# Questions and Answers on a Minibinder for Acetolactate Synthase

Target, acetolactate synthase from Rhodobacterales (possibly one domain of it): MTHRRIGVFVALWGALACATTATGQEEALAVPSGLDLRLQEVRLEDGIFGQPRAARFRFVAPAIGEGASFADVEADFAYLCENLALPWLAERGENVPRVVISYAARDIEFGAIDPEIVQFFDAFRVENGTCIWENF

Starting binder, an 82-residue minibinder and the first parent sequence: MSSEERKEQARNIGNRILEELLKQGIISEEEFKEGQKEVEERLKKLEPFSADLMNRIKQSVKSDILQDLLITYNAIIAELKA

Folding the sequences together gives this model.
């Protein structure tokens, strides 16, 4: 009298459980510092005060909140510009003259201020498919 | 925009950077006042912040807005020197 569909629902639950993937499918970014990081977001921005358009790549790098210094990670920024940012932009047909790479120790909303969250950054001019450090 | 208007714009951005640094606790009130004088003196020579302050800023910045202001300040001064 009661329906025999309980077994079907269990099978559907089993199928959903098969959606679990190893976190190793998330691409590990092999940067010079060797630190773990995650891309939080990419922003395509109009410049302020007449500056050109820029692409901002916002990463989370927990180690900089745990004592890693700017010197420990400074080589990462050019590497990420050349090996992640430029390919990302090219794949989407974007041609921007400036790339900004930033690290934060934790996720933070764009433009938010949190004195407890360490942040580092660098910026590059894009010319002829290469990243040129802007020397600041 | 004239060269003088652009230079005034740079001055205002430089002072905004100093205000944000003070607000974020990166510089003291005494350093803020000295920084305002430094902005005036360095802009006469079309120079951005000193290397010491630039290093402190890059290692201490707590917002994307301050990042953009610093990038913009340096770029405008470089434009004026060209």
């Amino acid at each position: 009298m009661t329906h025999r569909r309980i077994g079907v629902f269990v099978a559907l639950w089993g199928a959903l459980a098969c959606a679990t993937t190893a976190t190793g499918q998330e691409e590990a970014l092999a940067v010079p510092s060797g630190l773990d990081l995650r891309l939080q977001e990419v922003r395509l921005e109009d410049g302020i005060f007449g500056q050109p358009r820029a692409a901002r790549f916002r990463f989370v790098a927990p180690a900089i909140g745990e004592g890693a210094s700017f010197a420990d990670v400074e080589a990462d920024f050019a590497y990420l510009c050349e090996n992640l940012a430029l390919p990302w932009l090219a794949e989407r047909g974007e041609n921007v003259p400036r790339v900004v790479i930033s690290y934060a120790a934790r996720d933070i909303e764009f433009g938010a201020i949190d004195p407890e969250i360490v942040q580092f950054f660098d910026a590059f001019r894009v010319e002829n498919g290469t990243c040129i450090w802007e020397n600041f | 925009m004239s060269s003088e208007e652009r230079k005034e714009q740079a001055r205002n951005i430089g002072n905004r950077i100093l205000e944000e640094l003070l607000k974020q606790g990166i510089i003291s009130e005494e350093e803020f006042k000295e920084g305002q004088k430094e902005v005036e003196e360095r802009l006469k020579k079309l120079e951005p912040f000193s290397a010491d302050l630039m290093n402190r800023i890059k290692q201490s910045v707590k917002s994307d807005i301050l990042q953009d202001l610093l990038i913009t300040y340096n770029a405008i001064i470089a434009e004026l020197k060209a």

Every structure and every verdict on binding here is computed from modelled interfaces; none has been measured.

## Ile71Trp

Would you be able to tell me whether Ile71Trp, a swap in helix 4 of the binder, damages the interface with the target? Yes, binding is predicted to suffer badly, so the parent sequence stays as it is. In the parent, the binder's Ile71 sits among the target's Arg98, Val100, Phe121, Ala123 and Phe136, a mostly hydrophobic pocket. With Trp71, the model no longer settles on a dependable arrangement, so there are no new contacts to read. A likely reason is size: tryptophan is much bulkier than isoleucine and may not fit in a space already filled.

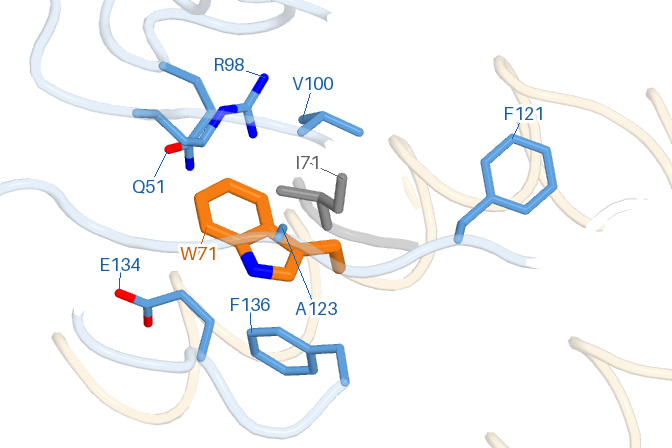
Ile71Trp in close-up, with the old side chain in gray, the new one in orange and target residues, including Val100, Phe121 and Phe136, in blue. Here and below, any dashes link polar atoms that lie close in one sampled model; the text follows the consensus of the predictions, so the two can differ.

## Ile65Glu

If Ile65Glu, near the start of helix 4, were the only difference from the parent sequence, would binding remain the same? No, it is predicted to increase, and the mutant becomes the new parent. The binder's Ile65 rests against the target's Gly111, while Glu65 makes no lasting contact with the target. Elsewhere, the binder's Lys58 now touches Phe121 and its Gln59 touches Phe120, but the backbone hydrogen bond from Lys62 to Gln119 disappears. These mixed changes don't fully account for the gain. Perhaps a charged side chain is simply more at ease than a greasy one at a spot with so little to grip.

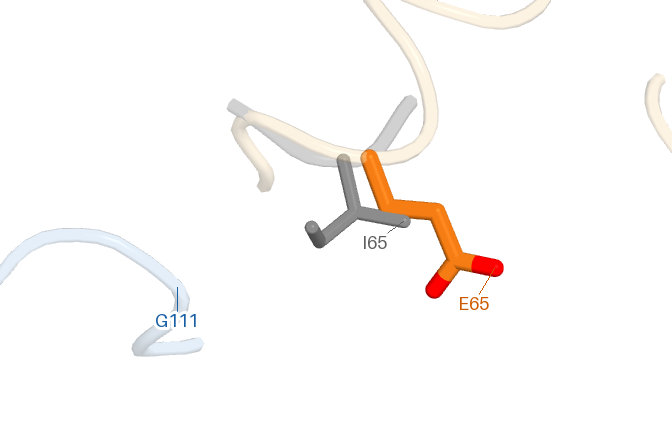
Ile65Glu in close-up, with the target's Gly111.

## Glu79Tyr

In terms of binding, is the Glu79Tyr mutant, changed toward the far end of helix 4, an improvement or a regression over the parent sequence, which now carries Glu65? It is a regression, and a large one by prediction, so Glu79 stays. In the parent, the binder's Glu79 hydrogen-bonds to the target's Gln51; Tyr79 finds no stable partner there. The binder's Arg6 also gives up its hydrogen bond to the backbone of Phe49, although Gln9 picks up a similar one. Contacts from Lys58 to Phe121 and from Gln59 to Phe120 vanish too. The lost polar link to Gln51 probably contributes, but it seems a small cause for so large a drop.

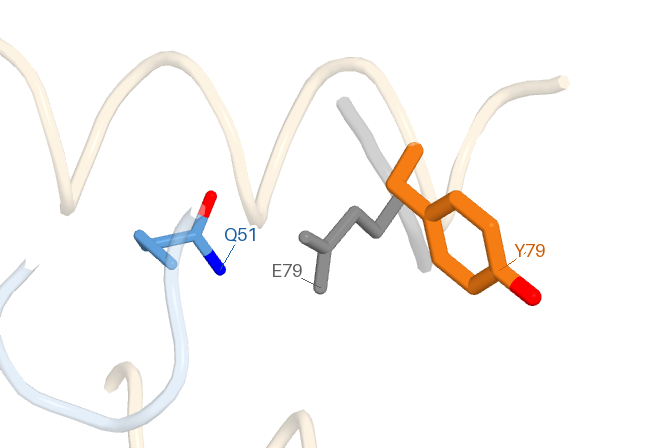
Glu79Tyr in close-up, with the target's Gln51.

## Gln67Leu

Does the Gln67Leu mutant, altered in helix 4, retain, exceed or fall short of the binding of the parent sequence? It falls far short in the prediction, and the swap is dropped. The parent's Gln67 does two jobs: it hydrogen-bonds to the target's Arg56 and lies against Phe121. Leu67 keeps Phe121 and adds Phe136, but the link to Arg56 is gone. Leucine's side chain cannot hydrogen-bond, so the likely lesson is that extra hydrophobic contact doesn't make up for a missing polar partner here.

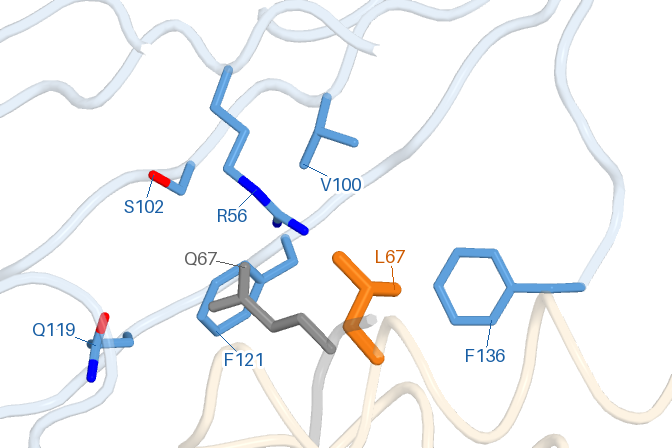
Gln67Leu in close-up, with target residues including Arg56, Phe121 and Phe136.

## Asp64Glu with Asp68Thr

Would you be able to tell me whether Asp64Glu and Asp68Thr, two swaps made together in helix 4, damage the interface? No, they likely benefit binding, and the double mutant becomes the parent sequence. Asp64 forms salt bridges with the target's Arg56 and Arg58. Glu64 keeps the one to Arg58, still touches Arg56 and Phe110, and still hydrogen-bonds to the backbone of Gly111. Asp68 pairs with Arg56 but sits near the target's Glu45, another negative charge; Thr68 instead hydrogen-bonds to Arg56 and touches Ile48. Relief from that repulsion may help, though the pair was changed at once and neither swap can claim the credit.

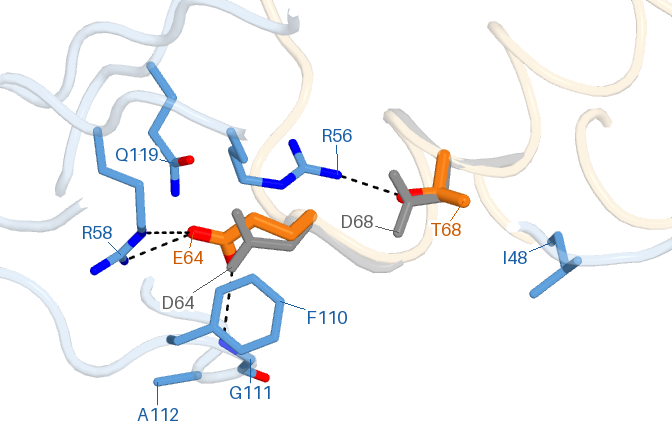
Asp64Glu and Asp68Thr in close-up, with target residues including Ile48, Arg56, Arg58 and Gly111.

## Glu64Ala

If Glu64Ala were the only difference from the parent sequence, which now has Glu64 and Thr68, would binding remain the same? No, it is predicted to decrease sharply, so Glu64 stays. Ala64 still touches the target's Phe110, but it loses the salt bridge with Arg58, the contact with Arg56 and the hydrogen bond to the backbone of Gly111. Alanine is small and uncharged, so it has nothing to offer an arginine. This single swap suggests that the acid at position 64 matters a great deal, though it doesn't say whether glutamate is better than aspartate.

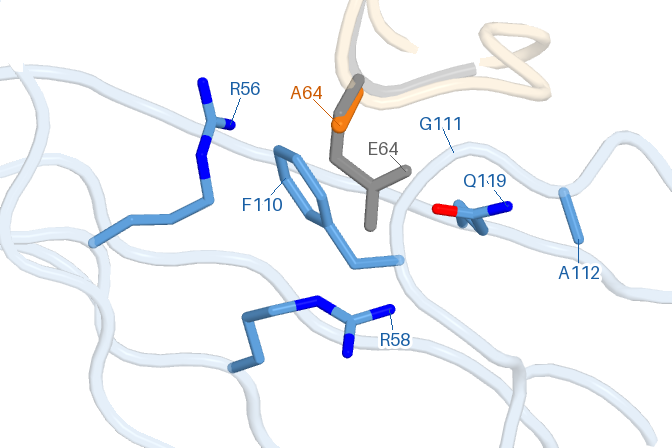
Glu64Ala in close-up, with target residues including Arg56, Arg58, Phe110 and Gly111.

## Gln67Trp with Ala75Glu

In terms of binding, is the mutant with Gln67Trp and Ala75Glu, both in helix 4, an improvement or a regression over the parent sequence? A regression, predicted to be large, and neither swap is kept. Trp67 still lies against the target's Phe121, but Gln67's hydrogen bonds to Arg56 and Gln119 are lost. Ala75 has only slight contact with Gln51 and Arg98; Glu75 gains a salt bridge with Arg98 yet comes close to the target's Glu134, which is also negative. The binder settles in a different pose as well, so the blame can't be divided. The loss of Gln67's polar links is one plausible part of it.

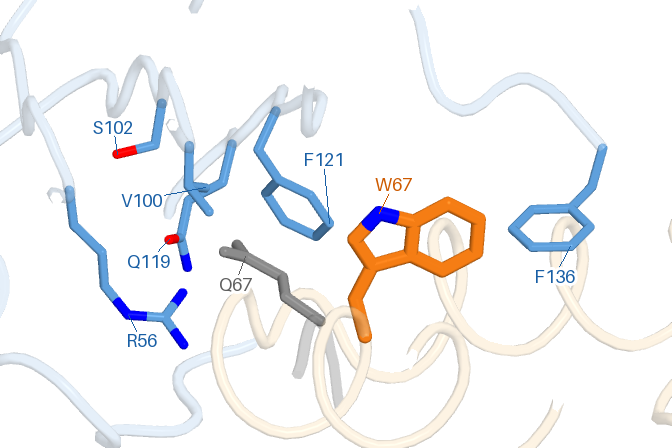
Gln67Trp in close-up, with target residues including Arg56, Gln119 and Phe121.

## Lys58Ile

Does the Lys58Ile mutant, changed in helix 3, retain, exceed or fall short of the binding of the parent sequence? It roughly retains it, according to the prediction, and the parent keeps Lys58. That lysine touches the target's Phe70 and Phe136 and forms a salt bridge with Asp122. Ile58 gives all this up and meets Gln119 and Phe121 instead. Around it, the binder's Ala51 gains contacts with Phe70 and Trp133 and a backbone-to-backbone hydrogen bond with Asn135, while Val61 loses Phe121, Lys62 loses its backbone hydrogen bond to Gln119, and Glu64 loses its contact with Arg56. The new contacts seem to offset the old ones.

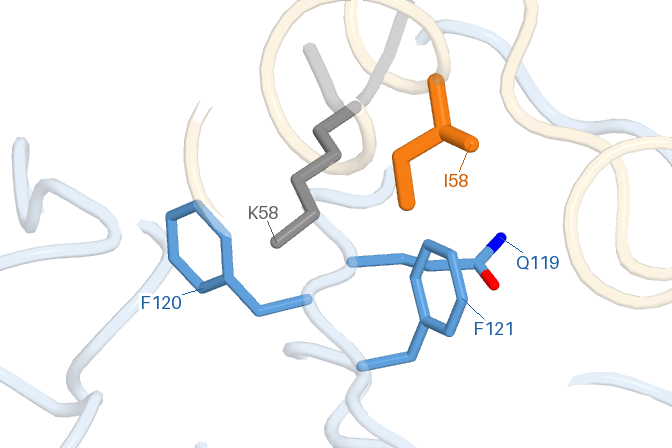
Lys58Ile in close-up, the old binder laid onto the new pose, with the target's Gln119, Phe120 and Phe121.

## Val61Ser

Would you be able to tell me whether Val61Ser, in the loop before helix 4, damages the interface? Yes, binding likely suffers, and Val61 stays. Val61 lies against the target's Phe121, whereas Ser61 has only marginal contact with Gln119. The binder's Ile57 and Lys58 move onto Phe121, and Lys58 adds a backbone-to-backbone hydrogen bond there, but Leu70 loses Phe121 and Lys62 loses Ile117. Serine is smaller and more polar than valine, which probably makes it a weaker match for an aromatic ring.

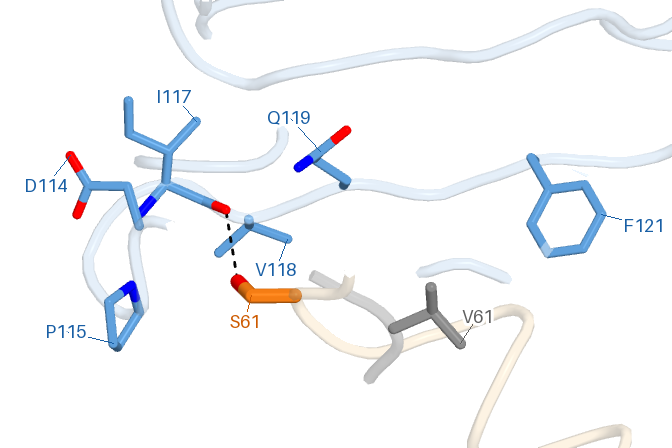
Val61Ser in close-up, with target residues including Gln119 and Phe121.

## Gln9Trp

If Gln9Trp, in helix 1, were the only difference from the parent sequence, would binding remain the same? No, it is predicted to decrease, so Gln9 is retained. Gln9 has only light contact with the target's Phe49, and Trp9 gains more, covering Phe49 and Gly50. The binder's Leu70 also reaches Phe136. Against that, Arg6 loses its hydrogen bond to the backbone of Phe49. The larger side chain may be crowding out this neighboring arginine, at a cost greater than its own gain.

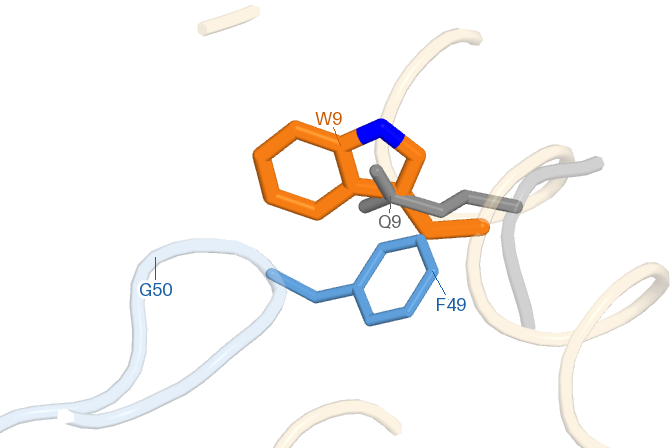
Gln9Trp in close-up, with the target's Phe49 and Gly50.

## Gln9Tyr with Lys62Leu

In terms of binding, is the mutant with Gln9Tyr in helix 1 and Lys62Leu in the loop before helix 4 an improvement or a regression over the parent sequence? It is a regression, again a large one by prediction, and both swaps are set aside. Tyr9 rests more firmly on the target's Phe49, but Arg6 once more loses its hydrogen bond to that residue's backbone. Leu62 keeps its contact with Pro115 and its own backbone hydrogen bond to Gln119, but not the contact with Ile117. The two swaps can't be told apart here, though the loss at Arg6 resembles that seen with Trp9.

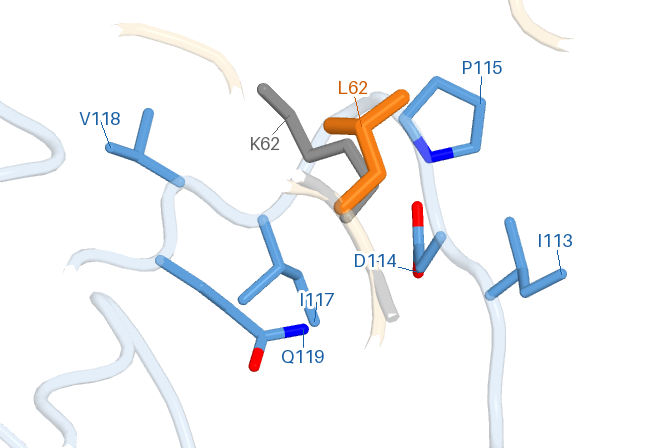
Lys62Leu in close-up, with target residues including Pro115, Ile117 and Gln119.

## Gln9Lys

Does the Gln9Lys mutant, with a positive charge placed in helix 1, retain, exceed or fall short of the binding of the parent sequence? It is predicted to fall short, and Gln9 remains. Lys9 makes a fuller contact with the target's Phe49 than Gln9 does, yet Arg6 again loses its hydrogen bond to the backbone there. Trp9, Tyr9 and Lys9 differ in shape and charge but share this loss, which suggests that Arg6's bond is worth more than extra contact from position 9.

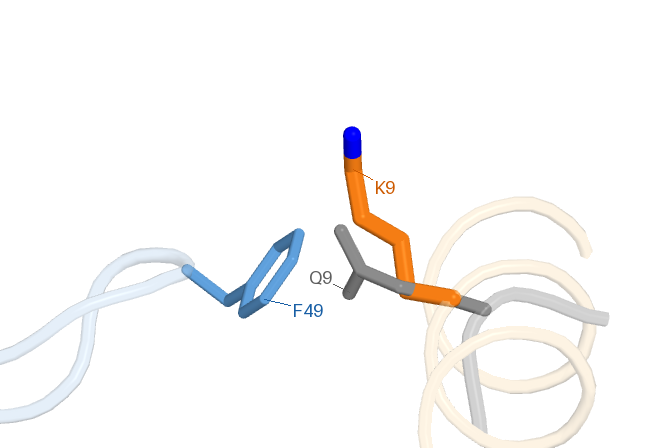
Gln9Lys in close-up, with the target's Phe49.

## Gln59Trp

Would you be able to tell me whether Gln59Trp, in helix 3, damages the interface? Yes, binding is expected to suffer, and the parent keeps Gln59. Both the old and the new side chain lie against the target's Phe70, and no other contact changes. The contacts therefore don't explain the loss. Aromatic stacking might have been expected to help here, but the prediction shows no such benefit.

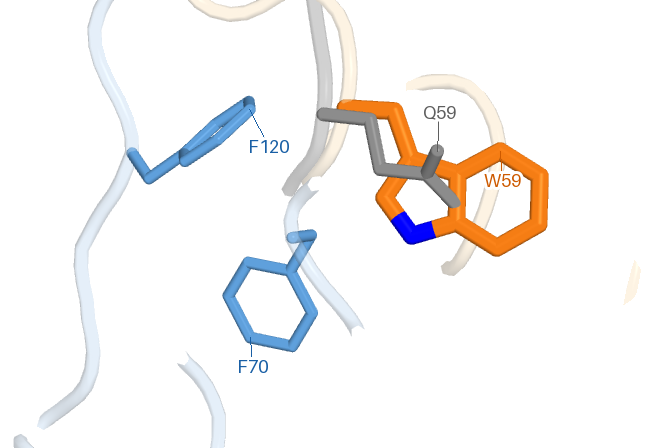
Gln59Trp in close-up, with the target's Phe70 and Phe120.

## Lys58Glu with Ile71Leu

If Lys58Glu in helix 3 and Ile71Leu in helix 4 were the only differences from the parent sequence, would binding remain the same? No, it is predicted to decrease greatly, and neither swap goes forward. Lys58 pairs with the target's Asp122, and Ile71 fills the pocket formed by Arg98, Val100, Phe121, Ala123 and Phe136. The mutant yields no trustworthy pose, so its new contacts are unknown. Putting a negative charge near Asp122 is a likely source of trouble, but the effect of Leu71 can't be separated from it.

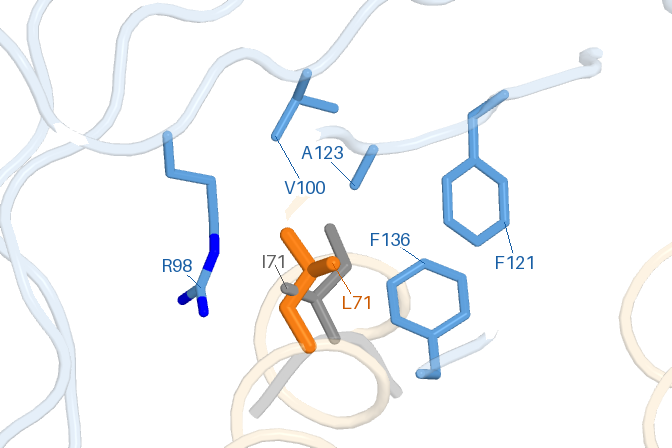
Ile71Leu in close-up, laid onto the earlier design's pose, with target residues including Val100, Phe121 and Phe136.

## Ala75Met

In terms of binding, is the Ala75Met mutant, changed in helix 4, an improvement or a regression over the parent sequence? A regression, and a large one in the prediction, so Ala75 stays. Ala75 has only slight contact with the target's Gln51 and Arg98. Met75 presses against Pro52 and Arg98, and Ile71 also gains Pro52. Meanwhile, Arg6 loses its hydrogen bond to the backbone of Phe49, Ile13 loses Phe49, and Lys62 loses Ile117. The longer side chain may be wedging the binder away from contacts in helix 1.

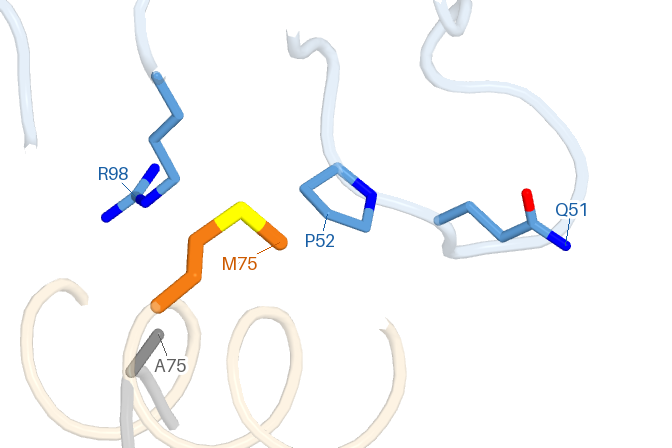
Ala75Met in close-up, with the target's Gln51, Pro52 and Arg98.

## Ser63Phe

Does the Ser63Phe mutant, altered in the loop before helix 4, retain, exceed or fall short of the binding of the parent sequence? It falls short, by prediction, and Ser63 is kept. Both side chains touch the target's Ile113, so the difference lies nearby. Lys62 gains contact with Phe121 and a backbone-to-backbone hydrogen bond with Gln119, but Lys58 loses its salt bridge with Asp122 and its contact with Phe136, and Val61 loses Phe121. The bulk of phenylalanine may be what disturbs these neighbors.

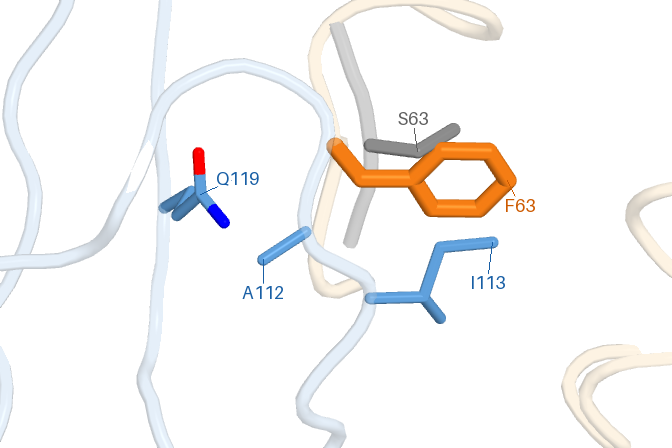
Ser63Phe in close-up, with the target's Ala112, Ile113 and Gln119.

## Gln59Glu

Would you be able to tell me whether Gln59Glu, in helix 3, damages the interface? No, binding likely holds at about the same level, and the parent sequence is left unchanged. Glu59 keeps the contact with the target's Phe70 and adds a hydrogen bond to that residue's backbone. The extra bond brings no clear predicted gain, perhaps because this position contributes little either way.

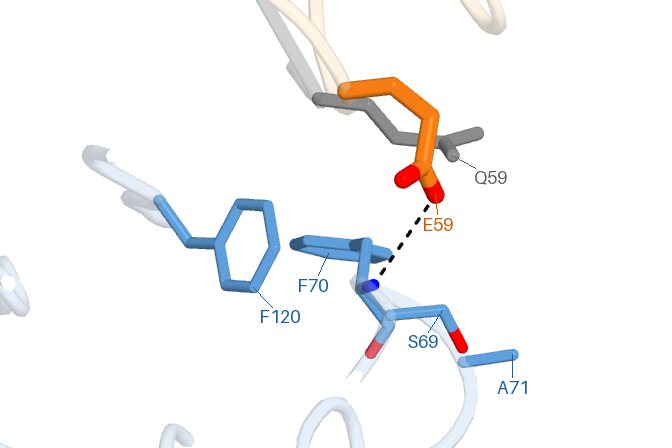
Gln59Glu in close-up, with target residues including Phe70 and Phe120.

## The Best Design

Which design comes out ahead? It is the parent sequence that carries Ile65Glu, Asp64Glu and Asp68Thr, predicted to bind better than the starting binder.

Final binder: MSSEERKEQARNIGNRILEELLKQGIISEEEFKEGQKEVEERLKKLEPFSADLMNRIKQSVKSEELQTLLITYNAIIAELKA

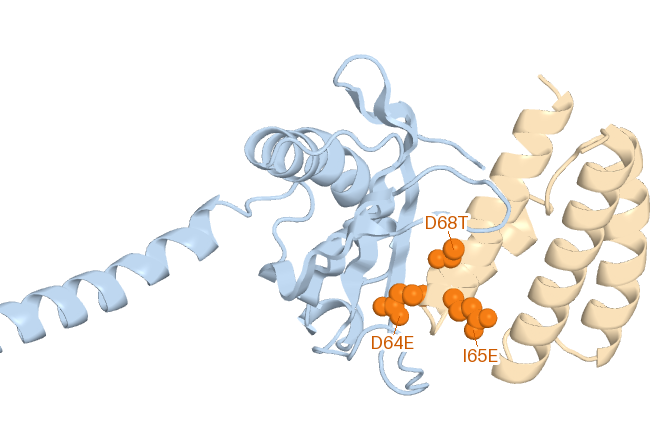
The whole final complex, with the target in pale blue, the binder in pale orange and the side chains that differ from the start as orange spheres.

## What This Target Wants from a Binder

Which positions carry the interface? The predictions favor a helix 4 that joins a greasy center to polar partners. Ile71 fills the pocket around the target's Val100, Phe121, Ala123 and Phe136, where tryptophan is strongly disfavored; leucine is tested only alongside Lys58Glu, so its own effect stays open. Gln67 should be able to hydrogen-bond while lying against Phe121: leucine alone fares far worse, and tryptophan does too, though in company with Ala75Glu.

What suits the target's arginines? An acid at position 64, facing Arg58 and Arg56, is strongly favored over alanine. Thr68 arrives together with Glu64, so its own share is unknown. At position 65, glutamate is favored over isoleucine even without a steady contact.

What do the edges need? Val61 suits Phe121 better than serine does. Small residues are favored at Ser63 and Ala75, where phenylalanine and methionine cost binding. Gln9 is best left alone, since every replacement tried coincides with the loss of Arg6's bond to Phe49. Glu79 is favored over tyrosine.

Where is there freedom? Position 58 accepts lysine or isoleucine about equally, while glutamate there is doubtful, having been tried only with Ile71Leu. Position 59 accepts glutamine or glutamate, but not tryptophan.

What should a designer avoid? Mostly, adding bulk merely to gain contact. Several larger side chains here touch more of the target, yet are predicted to bind less well, often as a neighbor's contacts disappear.